Side-chain changes in a minibinder against an anti-sigma factor antagonist

The surface that the binder covers on its target, an anti-sigma factor antagonist, is built mostly from helices, with a small contribution from adjoining loops. Like many protein surfaces, it mixes nonpolar, small polar and charged residues.

Target sequence: MATVTFSAAGETLYAYLAGEIDHDAAQSLRMQLDDALVSRSPRTLIIDLGGVGFMDSSGVGLILGRQRCARVLGTTLRLQHAPAQLQKVLRLAGIPCMENIEKENAQ

Starting minibinder, 88 residues: MGEEEAGRRIRAIVERAEALYKEAFEHPENLRQIIKDKEEAIEQLKALAKEVARELPDAKMLVEAYEYVVANMEEDLEGLRRAYAAMN

Here is the predicted structure of the unmutated complex.
């Protein structure tokens, strides 16, 4: 079972995901995230993955699909506290993660 | 083809499909052509994901995640088709 809890700070909406994200949980979370994006119209959506104990490909697809939805609405999507292995997949898919992001021009 | 190159190519197709979807709201007069272009982009994504699955044994999660993205894009396309039918 997985849950989402929302918190707002200015024009930023935080979505704290928790639990195990499988196919059924991803469908429920998709509806809740889409509803929040449409109703709140934030400038930035930050998805927090620190409470997620497990995520399969449907969970990754959930996040990728929310990037699509956010882009259509003009919302910037960011992640935080994503596990390192997931960060590789998401970075290759073009979704920035706020934690442990190295600057491109570090000297 | 490595994982980084595969991801970059898949992402480029996805971004093009997203731009087409956005264009449909800004220029509904072009909706018929936008639908055609989006159909082509979706088929290109499906074909590339299959190629990645054959060539990259460690890309299973990425490929499966993009299958989920394709399903969402097809849902978007059906919405565009209904809008086009309603206009004509």
């Amino acid at each position: 079972m997985a849950t989402v809890t929302f918190s707002a700070a200015g024009e930023t909406l935080y979505a704290y995901l928790a639990g195990e994200i499988d196919h059924d949980a991803a469908q429920s979370l998709r509806m809740q995230l889409d509803d929040a994006l449409v109703s709140r119209s934030p400038r930035t959506l930050i998805i927090d993955l620190g409470g997620v104990g497990f995520m399969d490909s449907s969970g990754v697809g959930l996040i990728l699909g929310r990037q699509r939805c956010a882009r259509v609405l003009g919302t910037t999507l960011r992640l935080q506290h994503a596990p390192a292995q997931l960060q590789k997949v998401l970075r290759l898919a073009g979704i920035p993660c706020m934690e442990n992001i190295e600057k491109e021009n570090a000297q | 083809m490595g994982e980084e190159e595969a991801g970059r190519r898949i992402r480029a197709i996805v971004e093009r499909a997203e731009a087409l979807y956005k264009e449909a709201f800004e220029h509904p007069e072009n909706l018929r052509q936008i639908i055609k272009d989006k159909e082509e982009a979706i088929e290109q994504l499906k074909a590339l994901a299959k190629e990645v699955a054959r060539e990259l044994p460690d890309a299973k999660m990425l490929v499966e995640a993009y299958e989920y993205v394709v399903a969402n894009m097809e849902e978007d396309l059906e919405g565009l088709r209904r809008a086009y039918a309603a206009m004509n």

All structures and binding effects described here are computed predictions, not measurements. Each variant is made from the parent sequence, meaning the best design so far, and is compared with it. Changed positions always belong to the binder.

1. The change is G to P at position 7, in helix 1. The starting design has no reliable placement on the target, so the contacts of G7 are unknown. Given this change, the variant is expected to fall short of the parent sequence in binding. Its placement is also uncertain, though proline lacks a backbone amide hydrogen and may disturb the helix.

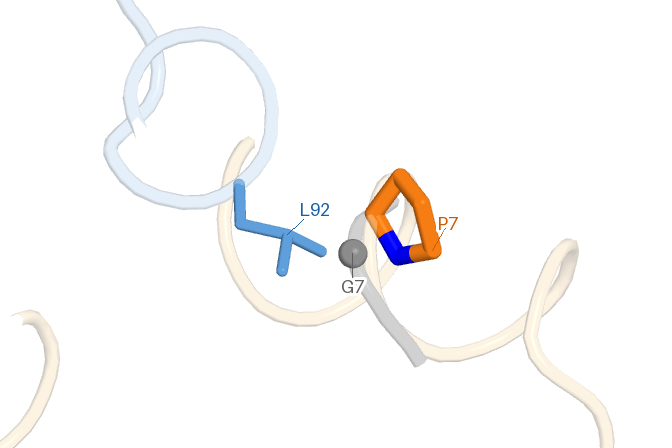
G to P at position 7 near target L92, with the parent overlaid on the variant's pose, the old side chain gray, the new one orange and target residues blue. These views use one predicted model apiece and draw its polar contacts as dashes; a bond that most other predictions lack is treated as absent in the text.

2. The change is E to Q at position 18, in helix 1, where the glutamate has no established partners. With glutamine present, predicted binding appears diminished. The change removes a negative charge at nearly constant size, but no dependable contacts show why that matters.

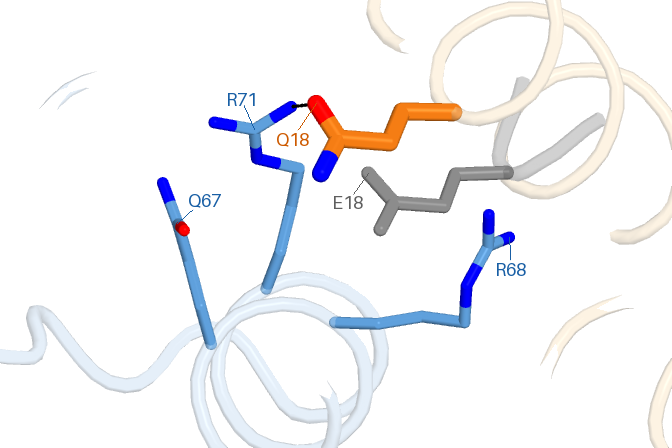
E to Q at position 18, with target Q67, R68 and R71.

3. Helix 3 receives M to N at position 61 and Y to F at position 66, both with unknown contacts. Carrying these changes, the binder is predicted to interact more weakly than the parent sequence. Its docking remains unresolved, and the loss of a nonpolar methionine cannot be separated from the loss of the tyrosine hydroxyl.

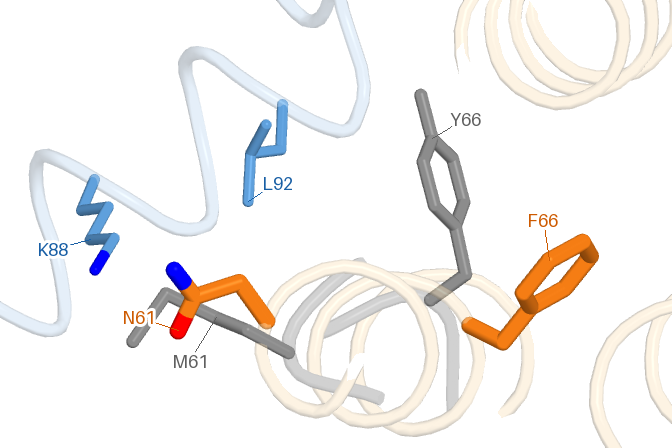
M to N at position 61 and Y to F at position 66, parent overlaid, with target K88 and L92.

4. The change is A to T at position 65, in helix 3, where the alanine's target neighbors are uncertain. One would expect this variant to bind more weakly than the parent sequence. No trustworthy contacts emerge, but threonine branches close to the backbone and may suit the helix less well.

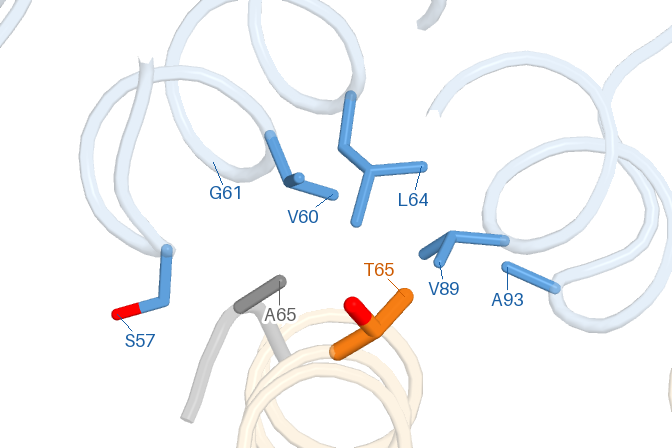
A to T at position 65, with target S57, V60, G61, L64, V89 and A93.

5. The changes are V to I at position 14, in helix 1, and L to R at position 62, in helix 3, neither with assignable contacts. Predicted affinity goes down. The variant cannot be placed reliably either, so the cost could lie with the added bulk, the added charge or both.

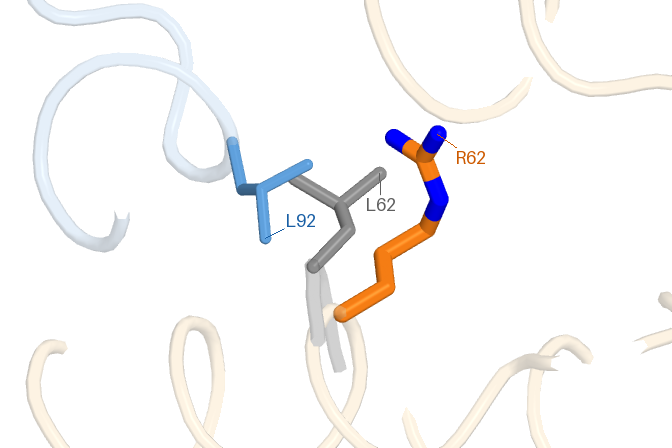
L to R at position 62, parent overlaid, with target L92.

6. Helix 3 receives L to E at position 62 and M to Y at position 73, whose original partners are unknown. The computed effect is reduced target engagement. Both changes make nonpolar positions more polar, but without a settled pose the cause remains open.

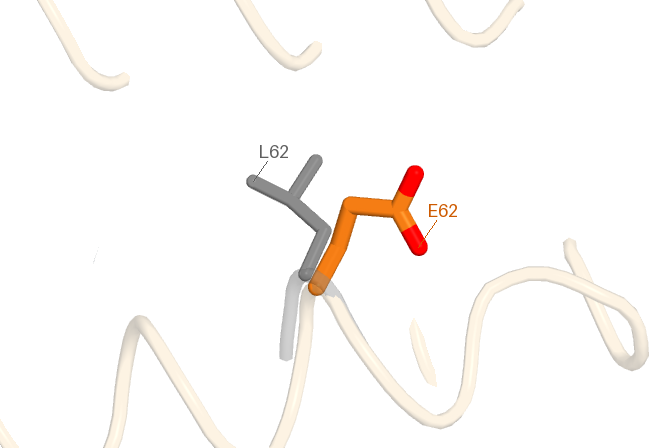
L to E at position 62, parent overlaid, with no target residue close enough to draw.

7. The change is E to R at position 18, in helix 1, where the glutamate's contacts are undefined. Given this charge reversal, the variant is expected to bind less well than the parent sequence. Repulsion from the target's arginines is conceivable, although the modelled complex is too uncertain to show it.

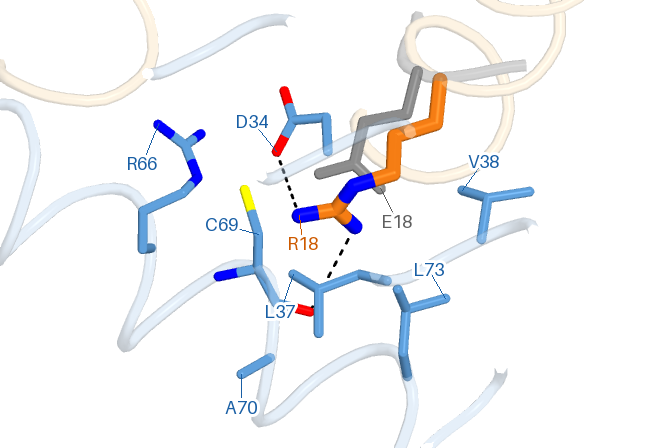
E to R at position 18, parent overlaid, with target residues including D34, L37, V38 and R66.

8. The changes are E to K at position 18, in helix 1, and Y to A at position 66, in helix 3, again without known partners. In their presence, predicted binding appears diminished. No reliable contacts distinguish the effect of reversing a charge from that of removing an aromatic ring.

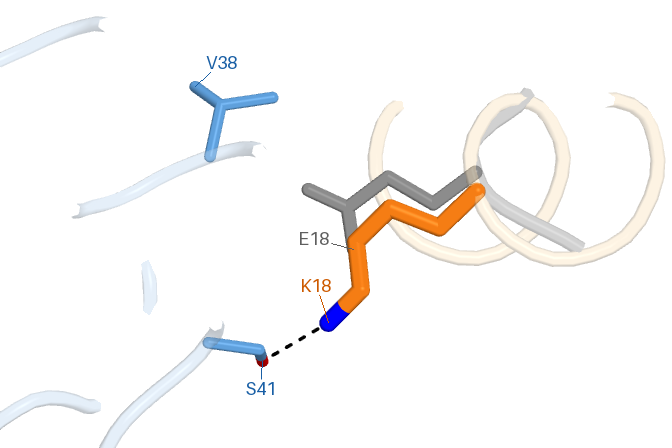
E to K at position 18, parent overlaid, with target V38 and S41.

9. The change, still on the starting design, is N to E at position 72, in helix 3, where the asparagine's contacts are unknown. Carrying it, the binder forms a predicted interaction far stronger than that of the parent sequence, and it becomes the new parent. The complex now has a well-defined pose, in which binder E72 lies against target R30 and forms salt bridges with target R30, R66 and R68. A carboxylate within this arginine cluster probably anchors the binder as the shorter, neutral asparagine cannot.

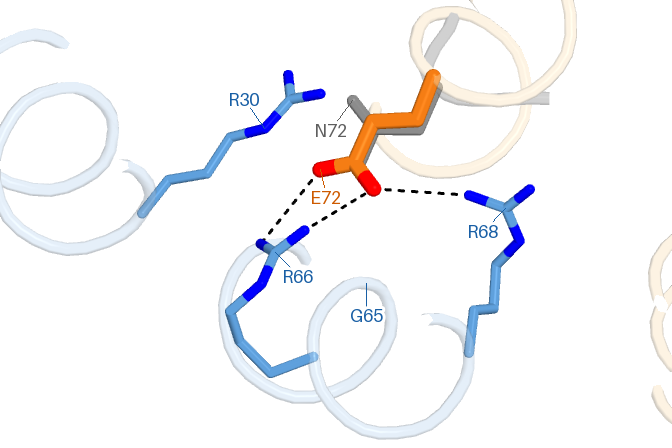
N to E at position 72, with target R30, G65, R66 and R68.

10. The changes are E to D at position 18, in helix 1, and A to L at position 59, in a loop. Binder E18 rests against target R68 and R71 and forms salt bridges with both, while A59 has no consistent contact. One would expect this variant to bind more tightly than the parent sequence, and both changes are carried forward. Binder D18 keeps the salt bridges but loses the packing against target R71, and L59 reaches target L92. The added nonpolar contact is a plausible source of the gain, but neither change is tested alone.

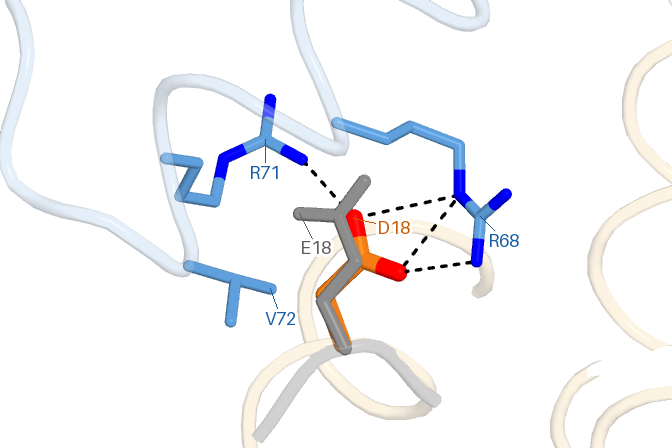
E to D at position 18, with target R68, R71 and V72.

11. The changes are D to R at position 18, in helix 1, and E to D at position 64, in helix 3. Binder D18 pairs with target R68 and R71, whereas E64 only grazes target S57. Predicted affinity falls, and the parent sequence stays. Binder R18 loses the salt bridges and sits against the like-charged target R71; D64 still grazes target S57, and binder Y68 gains contact with target G61. Charge reversal is the likelier cause, consistent with the other variants lacking an acid at position 18, though it is not isolated here.

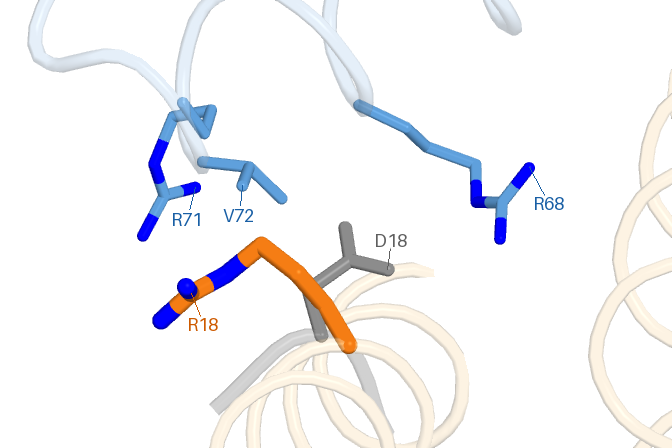
D to R at position 18, with target R68, R71 and V72.

12. The changes are R to K at position 11, in helix 1, and E to K at position 75, in helix 3. Binder R11 hydrogen-bonds to the backbone of target L92 and lies against target A93 and G94, while E75 forms a salt bridge with target R30. The computed effect is reduced engagement, so neither change is kept. Binder K11 loses the hydrogen bond and only brushes target A93 and G94, K75 finds no lasting partner, and binder E72 loses its hold on target R30. Lysine may lack the reach needed at position 11 and bring an unfavorable charge at position 75; either could account for the loss.

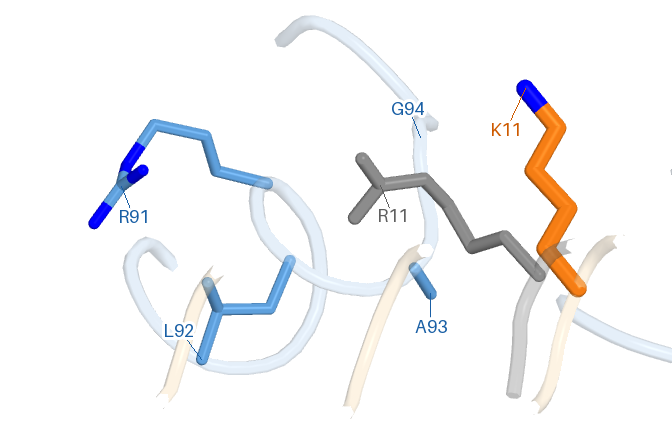
R to K at position 11, with target R91, L92, A93 and G94.

13. The change is E to A at position 43, in helix 2, where the glutamate makes no persistent target contact. Given this change, the variant is expected to equal the parent sequence in binding, and the parent is retained. Alanine finds no partner either, suggesting that this position lies outside the interface.

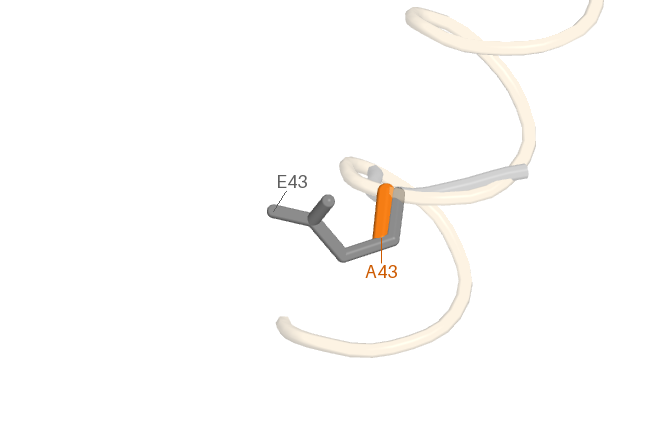
E to A at position 43, with no target residue close enough to draw.

14. The change is Y to L at position 21, in helix 1, where the tyrosine lightly touches target V72. With leucine present, predicted binding appears essentially unaffected, and the change is not kept. Leucine makes the same glancing contact, which apparently does not require an aromatic ring.

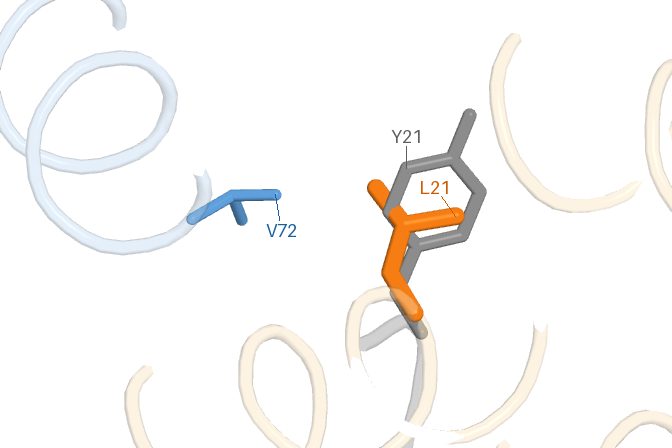
Y to L at position 21, with target V72.

15. The change is K to F at position 38, in helix 2, where the lysine lies near the likewise positive target R68. Carrying phenylalanine, the binder is predicted to interact more strongly than the parent sequence, which it replaces. Binder F38 only skims target R68. Elsewhere, binder D18 settles against target R71 and V72, binder Y21 closes onto target V72, and binder E72 gives up its salt bridge to target R68. The gain probably reflects relieved repulsion and a closer fit of helix 1 more than contact by the ring itself.

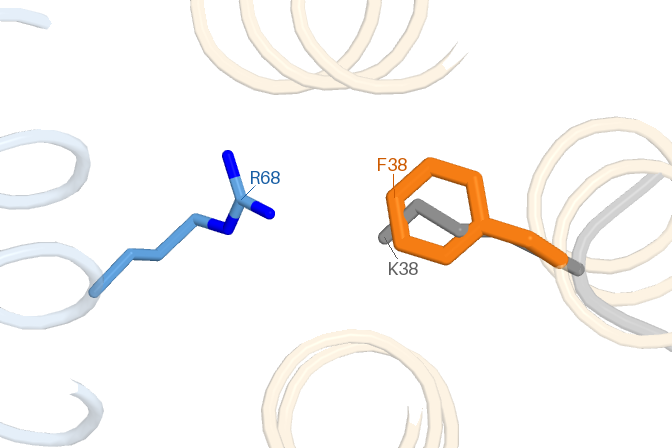
K to F at position 38, with target R68.

16. The change is E to M at position 72, in helix 3, where the glutamate rests on target R30 and forms salt bridges with target R30 and R66. One would expect this variant to bind more weakly, and the parent sequence stays. Binder M72 instead lies against target G65, and binder Y68 gains a hydrogen bond to target H23. These contacts seem unable to replace the salt bridges, which suggests that position 72 needs charge as well as length.

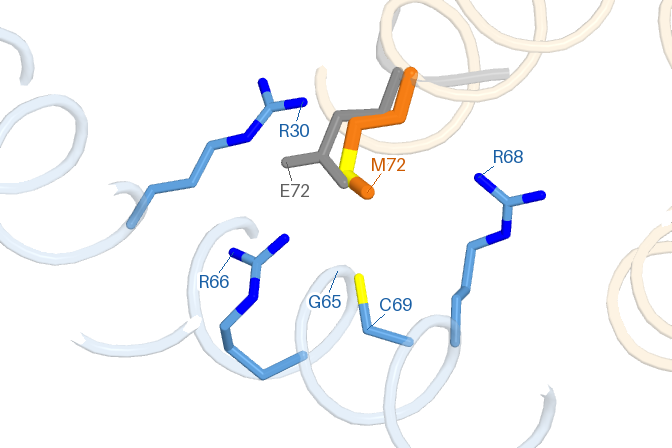
E to M at position 72, with target R30, G65, R66, R68 and C69.

17. The change is E to S at position 64, in helix 3, where the glutamate makes marginal contact with target S57. Predicted affinity is about level, and the parent sequence is retained. Serine touches target S57 just as lightly, while binder M61 loses contact with target L86 at no evident cost. The charge at position 64 appears to contribute little.

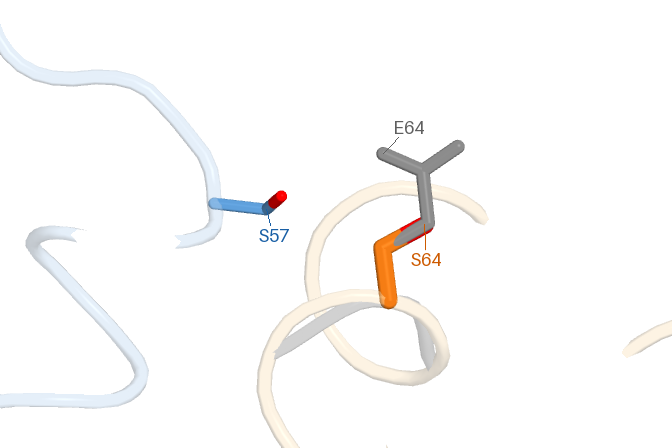
E to S at position 64, with target S57.

The best design overall is variant 15, which is predicted to bind far better than the start. It carries E to D at position 18, K to F at position 38, A to L at position 59 and N to E at position 72.

Final sequence: MGEEEAGRRIRAIVERADALYKEAFEHPENLRQIIKDFEEAIEQLKALAKEVARELPDLKMLVEAYEYVVAEMEEDLEGLRRAYAAMN

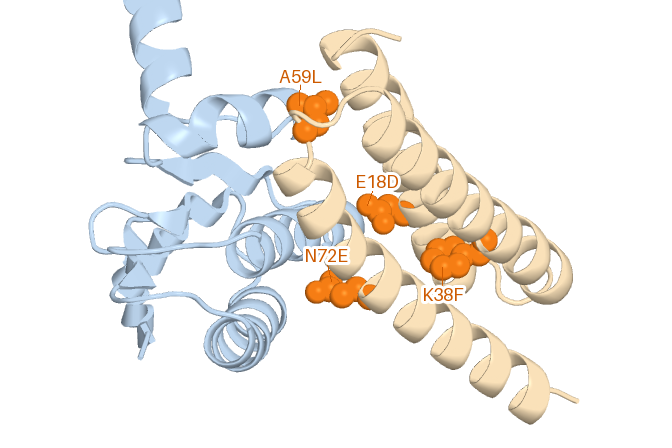
The whole final complex, with the target pale blue, the binder pale orange and side chains that differ from the start as orange spheres.

Above all, the predictions favor acidic side chains facing this target's arginines. The clearest case is glutamate at binder position 72, paired with target R30 and R66, followed by an acid at position 18, paired with target R68 and R71. In the final model, binder E3, E4, E15, E75 and D76 extend the pattern to target K88, R91, R71, R30 and R68, respectively, although none is tested alone. Binder R11 is a basic residue that appears worth keeping, since it hydrogen-bonds to the target backbone.

The favored design also covers the target's uncharged surface with nonpolar and aromatic side chains. Binder L59 meets target L92, binder M61 and L62 meet target L86 and V89, binder A65 meets target V60, and binder Y66 and V69 meet target L64. Binder Y68 covers target S57 and S58. Binder positions 21, 43 and 64 tolerate the single changes tried. The predictions argue against positive charge at binder positions 18 and 38, a neutral residue at 72, threonine at 65 and proline at 7.